Client: What surface of the target does this antibody Fv cover?

Consultant: A mostly helical patch on a DoxX family membrane protein from Corynebacterium, where arginines and lysines lie among nonpolar side chains. All the structures and binding effects discussed here are computed, and none is measured.

Client: Here is the target sequence: MSMQIPESVRLAAVLVPLAGVGALHFPPKTARVVDRLIPEFLPGPKRAWTVGSGVIEVGTAAALLMPRTRSAAATVAAVLLTALWVGNIKMAWDWRGKSPSKRAIAYGRLPLQIPLIAAARSLR

And here is the starting design: VH: EVQLQESGPSLVKPSQTLSLTCSVTGDSIDSDNWSWIRKFPGNKLEYMGYIDFMEYTEYHPSLKSRISITRDTSKNQYYLQLNSVTTEDTATYYCARDELDYWGQGTSVTVSS VL: DIVLTQSPATLSVTPGDSVSLSCRASQSVLGYFHWYQQKSHESPRLLIKYASTLESGIPSRFSGSGSGTDFTLSINSVETEDFGMYFCQQGFDDPWTFGGGTKLEIK

Co-folded model of the target and the binder:
Amino acid sequence: MSMQIPESVRLAAVLVPLAGVGALHFPPKTARVVDRLIPEFLPGPKRAWTVGSGVIEVGTAAALLMPRTRSAAATVAAVLLTALWVGNIKMAWDWRGKSPSKRAIAYGRLPLQIPLIAAARSLR
Amino acid sequence: EVQLQESGPSLVKPSQTLSLTCSVTGDSIDSDNWSWIRKFPGNKLEYMGYIDFMEYTEYHPSLKSRISITRDTSKNQYYLQLNSVTTEDTATYYCARDELDYWGQGTSVTVSS
Amino acid sequence: DIVLTQSPATLSVTPGDSVSLSCRASQSVLGYFHWYQQKSHESPRLLIKYASTLESGIPSRFSGSGSGTDFTLSINSVETEDFGMYFCQQGFDDPWTFGGGTKLEIK
């Protein structure tokens, strides 16, 4: 069975969220939310990880637009989306004592990232 | 323009709970992050914590066991609750937008028998 | 915690003098560094954000400079309304911290 999803659809599915999430790392209000998602075991200040990952995410999204760099950028995007998934696992763990509705959001979104990671890998 | 106003008791006995209210006008509290800061005698400022627009909170590690910040969007207010206070909690308490660009006037709280 | 060390603790000047206030961070804060003024019986007022950006409504005689760990607030031609406390603050790593303050007073 051929699972032929057009390249343009796979590209948009990766590029749009990556650019959007990356852009949210810089305004003070949303940067505070991103800071909270940085795992405690990572060395150094959380804001450094927030700013650095935002730059990489926006830069990767820009590189995905250019056919010459798309394959390399797709590899970076797959790594970034996997790292985001690890961060979402941390949030799910942090929320284990929260209300059932917050727990449902935190736990339910974890499997939804698998198709995004697969789409990024498919563009390599 | 955003305005913040603290309210609550000026005197609290040791071991009791300090409860303060911040009333916000000129902005909706559900669209931004909101903080509590206190200033001890001797001009030492301490950032106590914040509540974000999704109602997540983070607190100063030394206060984490006894602090709670909550909000009520229907009243456009957010709240500080500090349990088990001691005389060392005597300070002027400020509410502020989390960018720390708009501050309330401050409310002086003394913890004394 | 990132410790912010302000110096001098007190600075006595005559109106018209130009002054510089120093703040040193115990580690780099990547320019997430802010300056506040607090006059007697008032709330802190944001003067400079992100090390060097003047907040709207603040007189141009205030300026900020520095990066990494060493930051300076400069006041050209101090006016009588400028006397009071000045605090630095880092917004880079939790918990956010303030310096101990510099008191600007009339000589």

How do the two meet?

Consultant: Numbering runs sequentially along each chain, not by an antibody scheme. Binder residues are marked heavy or light, and all others belong to the target. The heavy chain reaches Lys29, Arg32, Val33, Arg36 and Trp95. The light chain shares Arg32 and covers Pro45, Arg47, Ala48 and Val51.

Client: The first candidate is heavy Asp32→Asn. What happens?

Consultant: Predicted affinity rises, and this becomes the baseline. Both side chains only graze Lys29 from CDR-H1, while elsewhere heavy Tyr50 gains a hydrogen bond to Arg36. The swap removes a charge with little change in shape and may let the loops settle differently, but the local contact does not explain the gain.

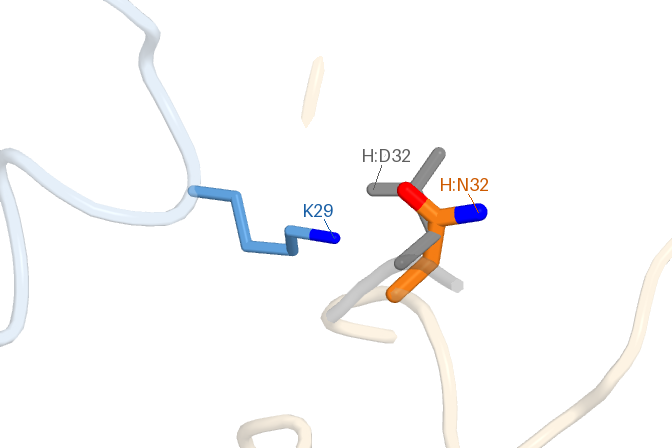
Heavy Asp32→Asn beside Lys29, with the old side chain gray, the new one orange and target residues blue. The close-ups each come from a single predicted structure, whose polar contacts are dashed; the discussion ignores those that don't recur across predictions.

Client: What about light Asp93→Ile?

Consultant: The modelled interaction is about as strong as before, so the baseline stays. In CDR-L3, isoleucine rests on Pro45 just as aspartate does. Light Trp96 picks up Pro28 and heavy Met54 picks up Met91, but light Phe92 loses Pro45. This spot seems to need neither a charge nor extra hydrophobic surface.

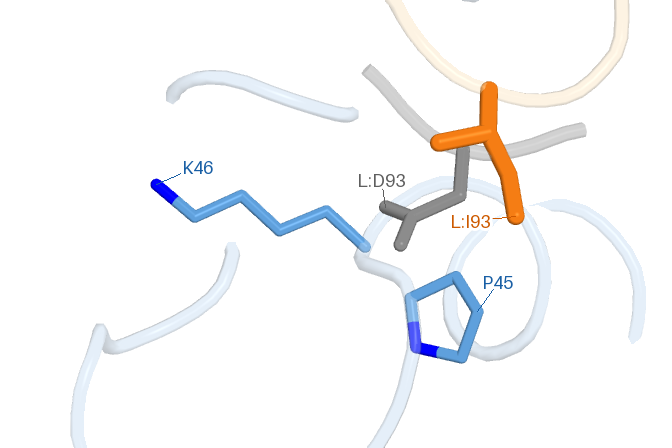
Light Asp93→Ile with Pro45 and Lys46.

Client: And heavy Asp52→Tyr?

Consultant: Predicted affinity falls sharply, and the swap is dropped. The aspartate, in CDR-H2, forms a salt bridge with Arg36. The tyrosine variant cannot be placed reliably on the target, so its contacts are unknown. A large, rigid ring may simply not fit here.

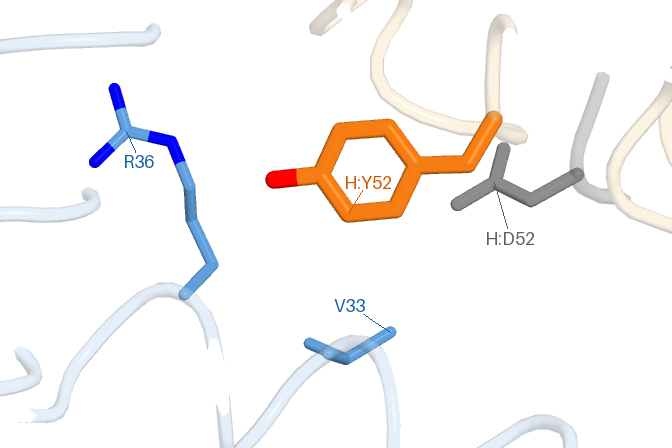
Heavy Asp52→Tyr with Val33 and Arg36.

Client: How does light Phe92→Tyr fare?

Consultant: Predicted affinity holds level, and the baseline keeps phenylalanine. The original ring lies against Pro45, Arg47 and Ala48, and tyrosine retains Pro45 and Arg47. Light Tyr32 loses Val51, while the heavy chain adds contacts with Val33, Met91 and Asp94. The added hydroxyl brings no evident benefit.

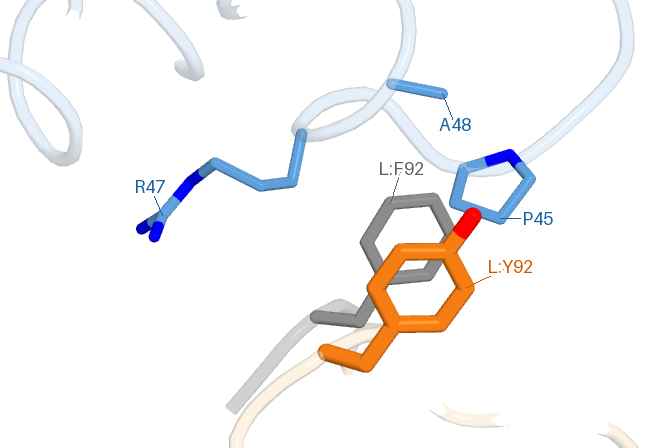
Light Phe92→Tyr with Pro45, Arg47 and Ala48.

Client: What does heavy Met54→Glu do?

Consultant: It leaves the modelled interaction essentially unchanged and is not kept. Like methionine, glutamate touches Trp95 from CDR-H2, and it adds a salt bridge with Arg36. However, heavy Tyr50 loses its hydrogen bond to that arginine, so the swap may just exchange one partner for another.

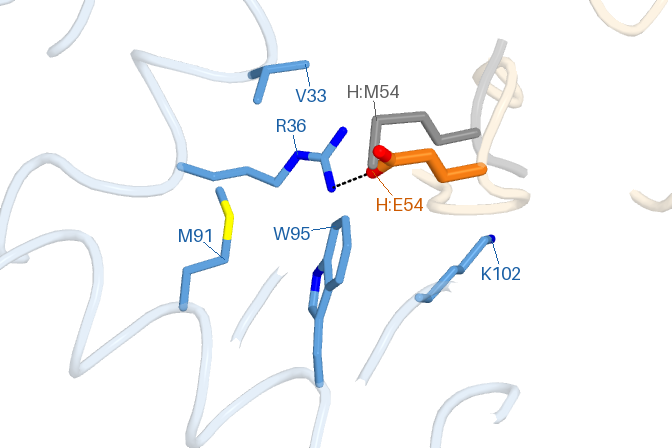
Heavy Met54→Glu with Val33, Arg36, Met91, Trp95 and Lys102.

Client: Suppose we take heavy Asp98→Leu.

Consultant: The modelled interaction gets much weaker, so aspartate stays. It forms a salt bridge from CDR-H3 to Arg32, which is also held by heavy Tyr47, heavy Tyr50, light Asp94 and light Trp96. No trustworthy arrangement emerges with leucine. An arginine so enclosed probably needs this countercharge, which a hydrocarbon cannot supply.

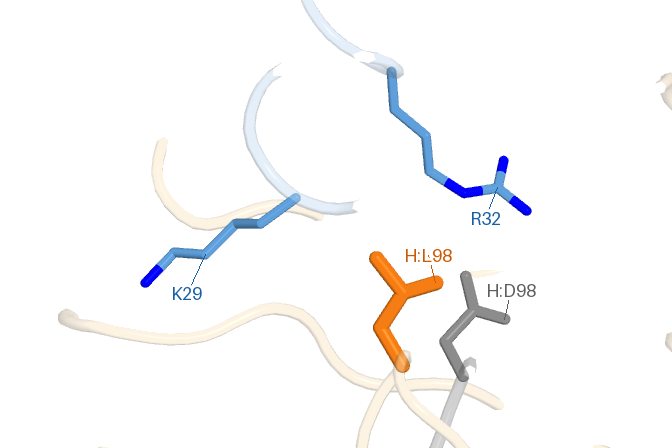
Heavy Asp98→Leu with Lys29 and Arg32.

Client: What about heavy Tyr50→Ser together with heavy Asp52→Glu?

Consultant: Predicted affinity hardly moves, and neither swap is retained. Serine gives up the tyrosine's packing on Arg32 and its hydrogen bond to Arg36, and only brushes them. Glutamate lies against Val33 instead of making the aspartate's salt bridge to Arg36. Light Tyr32 also loses Val51.

New contacts may compensate: heavy Tyr56 reaches Leu37 and hydrogen-bonds to the target's Asp94, and heavy Met54 meets Met91. The effects of the two swaps cannot be separated.

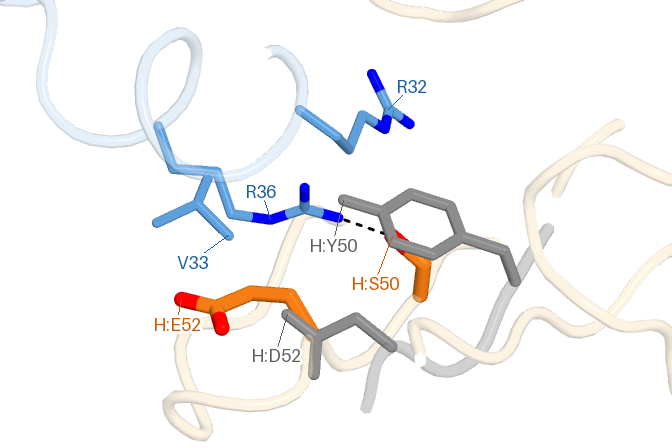
Heavy Tyr50→Ser and heavy Asp52→Glu with Arg32, Val33 and Arg36.

Client: And light Tyr32→Trp combined with light Asp93→Asn?

Consultant: There is no clear change in predicted affinity, so the baseline stands. In the baseline model, the CDR-L1 tyrosine touches Val51, whereas the broader tryptophan spans Arg47 as well. Asparagine keeps the aspartate's contact with Pro45, and the heavy chain adds Met91 and Asp94. More contact does not automatically mean tighter predicted binding.

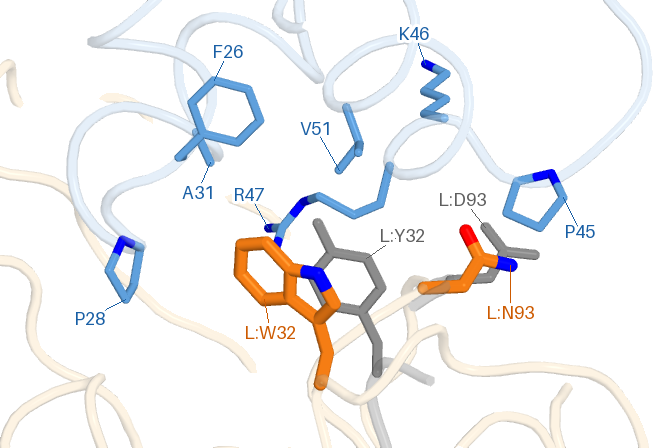
Light Tyr32→Trp and light Asp93→Asn with nearby residues including Pro45, Arg47 and Val51.

Client: What is the effect of light Trp96→Arg?

Consultant: Predicted affinity falls, and tryptophan remains. Its ring, in CDR-L3, lies against Arg32, and aromatic faces are good partners for arginine's flat, positive tip. The variant's placement is too uncertain to read contacts from, but replacing that ring with another positive charge is a plausible cause.

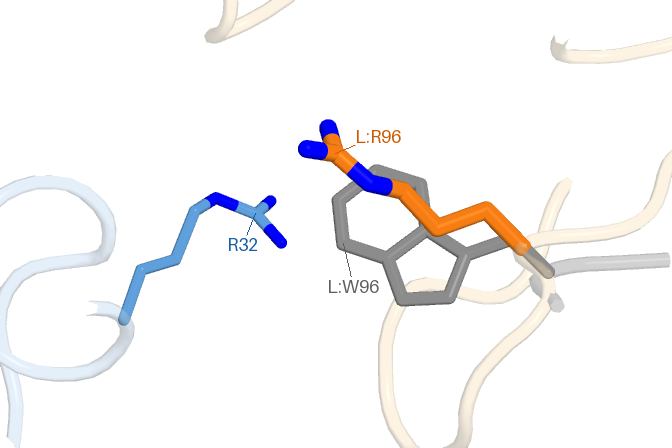
Light Trp96→Arg with Arg32.

Client: How about heavy Asn32→Trp?

Consultant: The modelled interaction gets weaker, so asparagine is kept. It makes only glancing contact with Lys29, and the tryptophan variant has no dependable bound position. The neighbours, heavy Ser31 and heavy Asn33, both hydrogen-bond to Lys29 in the starting design, so a bulky ring between them might disturb that loop.

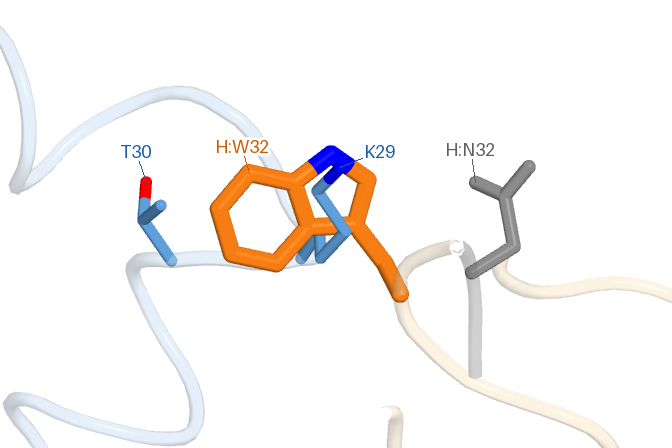
Heavy Asn32→Trp, laid onto the earlier design's pose, with Lys29 and Thr30.

Client: What does light Tyr32→Trp do by itself?

Consultant: Predicted affinity is again about the same, and the baseline is unchanged. Tryptophan once more adds Arg47 to the tyrosine's contact with Val51. The site appears to accept a larger ring without rewarding it, which also suggests that the earlier pairing hides no large opposing effects.

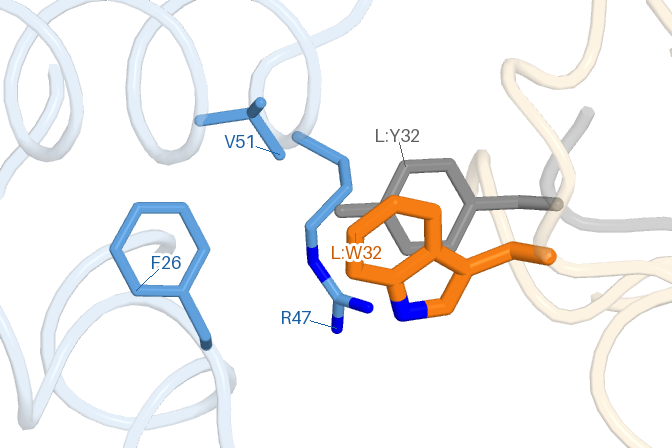
Light Tyr32→Trp with Phe26, Arg47 and Val51.

Client: And heavy Asp52→Leu?

Consultant: The modelled interaction gets stronger, making this the new baseline. The salt bridge from this position to Arg36 disappears, and leucine packs against Arg32 and Val33. Meanwhile, light Asp94 forms a salt bridge with Arg36, so that arginine still has an acidic partner.

The likely lesson is that this position suits a medium-sized nonpolar side chain. Glutamate also reaches Val33, in its paired candidate, but carries a charge there, and tyrosine is probably too bulky.

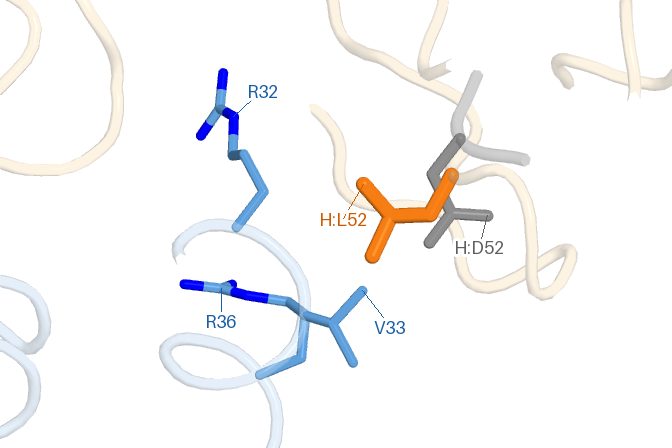
Heavy Asp52→Leu with Arg32, Val33 and Arg36.

Client: What happens with light Gln27→Leu plus light Tyr32→Arg?

Consultant: Predicted affinity falls, and both are discarded. At light position 27, either residue only skims Pro45. Light Tyr32 rests on Arg47 in the current baseline, and its replacement puts a positive charge beside that arginine. Arg36 also loses its hydrogen bond from heavy Tyr50 and its salt bridge from light Asp94. Repulsion is the likelier culprit, though neither swap is assessed alone.

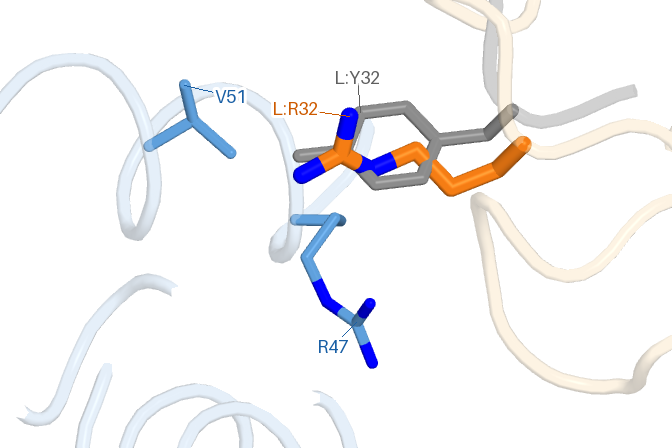
Light Tyr32→Arg with Arg47 and Val51.

Client: What about heavy Phe53→Tyr with light Tyr50→Val?

Consultant: The modelled interaction is comparable to the baseline's, so neither carries forward. Heavy Phe53 packs on Lys29 and Val33, while tyrosine merely brushes Val33. In CDR-L2, valine sits against Pro28, which light Tyr50 scarcely reaches.

The hydrogen bonds from heavy Ser31 and heavy Asn33 to Lys29 go, as does that from heavy Tyr50 to Arg36. In exchange, heavy Asn32 hydrogen-bonds to Lys29, heavy Glu99 packs against it, and heavy Leu52 meets Arg36. These gains and losses apparently balance.

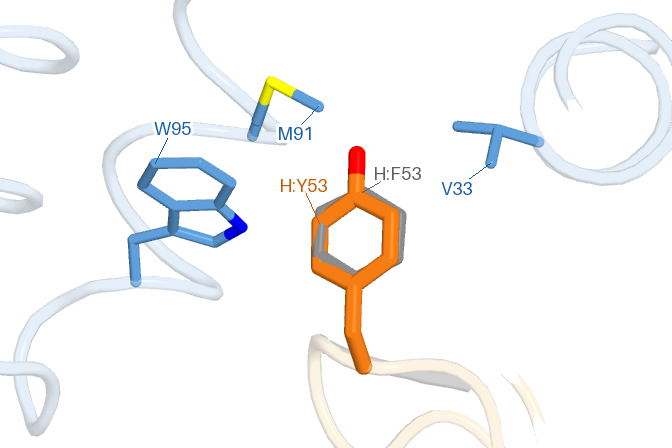
Heavy Phe53→Tyr, with the old binder laid onto the new pose, near Val33, Met91 and Trp95.

Client: And heavy Met54→Leu with light Tyr32→Phe?

Consultant: Predicted affinity rises, and both swaps join the baseline. In the preceding baseline, heavy Met54 touches Val33, Met91 and Trp95, and leucine keeps Val33 and Trp95. Phenylalanine preserves the tyrosine's contact with Arg47 and also touches Val51.

Leucine is less flexible than methionine, and phenylalanine lacks a hydroxyl to accommodate, so either could suit its largely nonpolar surroundings. Neither can be credited individually.

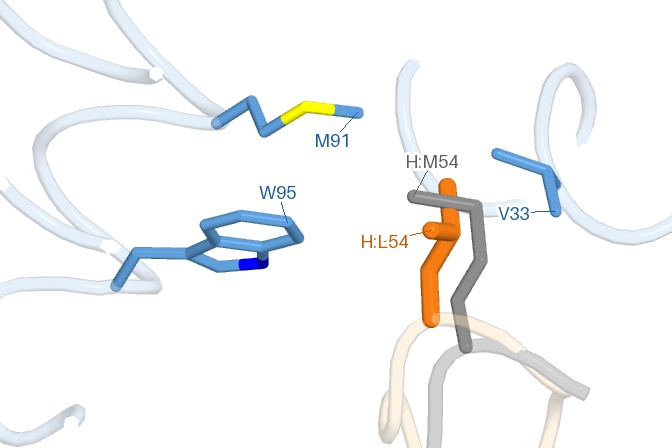
Heavy Met54→Leu with Val33, Met91 and Trp95.

Client: Which design comes out best overall?

Consultant: The one carrying heavy Asp32→Asn, heavy Asp52→Leu, heavy Met54→Leu and light Tyr32→Phe. Its predicted affinity is far above that of the start, although confidence in its modelled interface is only moderate.

Its sequence is: VH: EVQLQESGPSLVKPSQTLSLTCSVTGDSIDSNNWSWIRKFPGNKLEYMGYILFLEYTEYHPSLKSRISITRDTSKNQYYLQLNSVTTEDTATYYCARDELDYWGQGTSVTVSS VL: DIVLTQSPATLSVTPGDSVSLSCRASQSVLGFFHWYQQKSHESPRLLIKYASTLESGIPSRFSGSGSGTDFTLSINSVETEDFGMYFCQQGFDDPWTFGGGTKLEIK

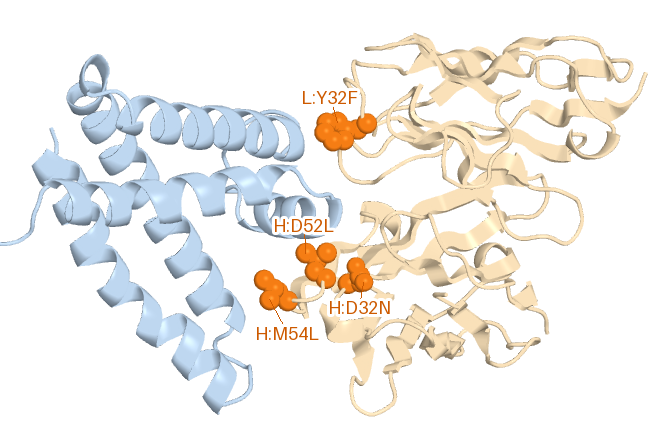
The whole final complex, with the target pale blue, the binder pale orange and side chains that differ from the start as orange spheres.

Client: So what does this target want from a binder?

Consultant: The predictions favor surrounding Arg32 with acids and aromatic rings, especially heavy Asp98 and light Trp96, supported by light Asp94 and heavy Tyr47. In the final model, Arg36 takes salt bridges from light Asp94 and heavy Glu58 and a hydrogen bond from heavy Tyr50. Heavy Glu55 pairs with Lys98 and Lys102, though no candidate probes its importance.

Over Val33, they favor a medium-sized nonpolar residue at heavy 52, alongside heavy Phe53. Leucine at heavy 54 and phenylalanine at light 32, facing Arg47 and Val51, are favored as a pair. A small, neutral polar residue suits heavy 32, while light 93 is tolerant.

They argue against bulky rings at heavy 32 and 52, against removing the acid at heavy 98, and against positive charge facing Arg32 or, less certainly, Arg47. Even on this basic surface, an added salt bridge does not guarantee higher predicted affinity.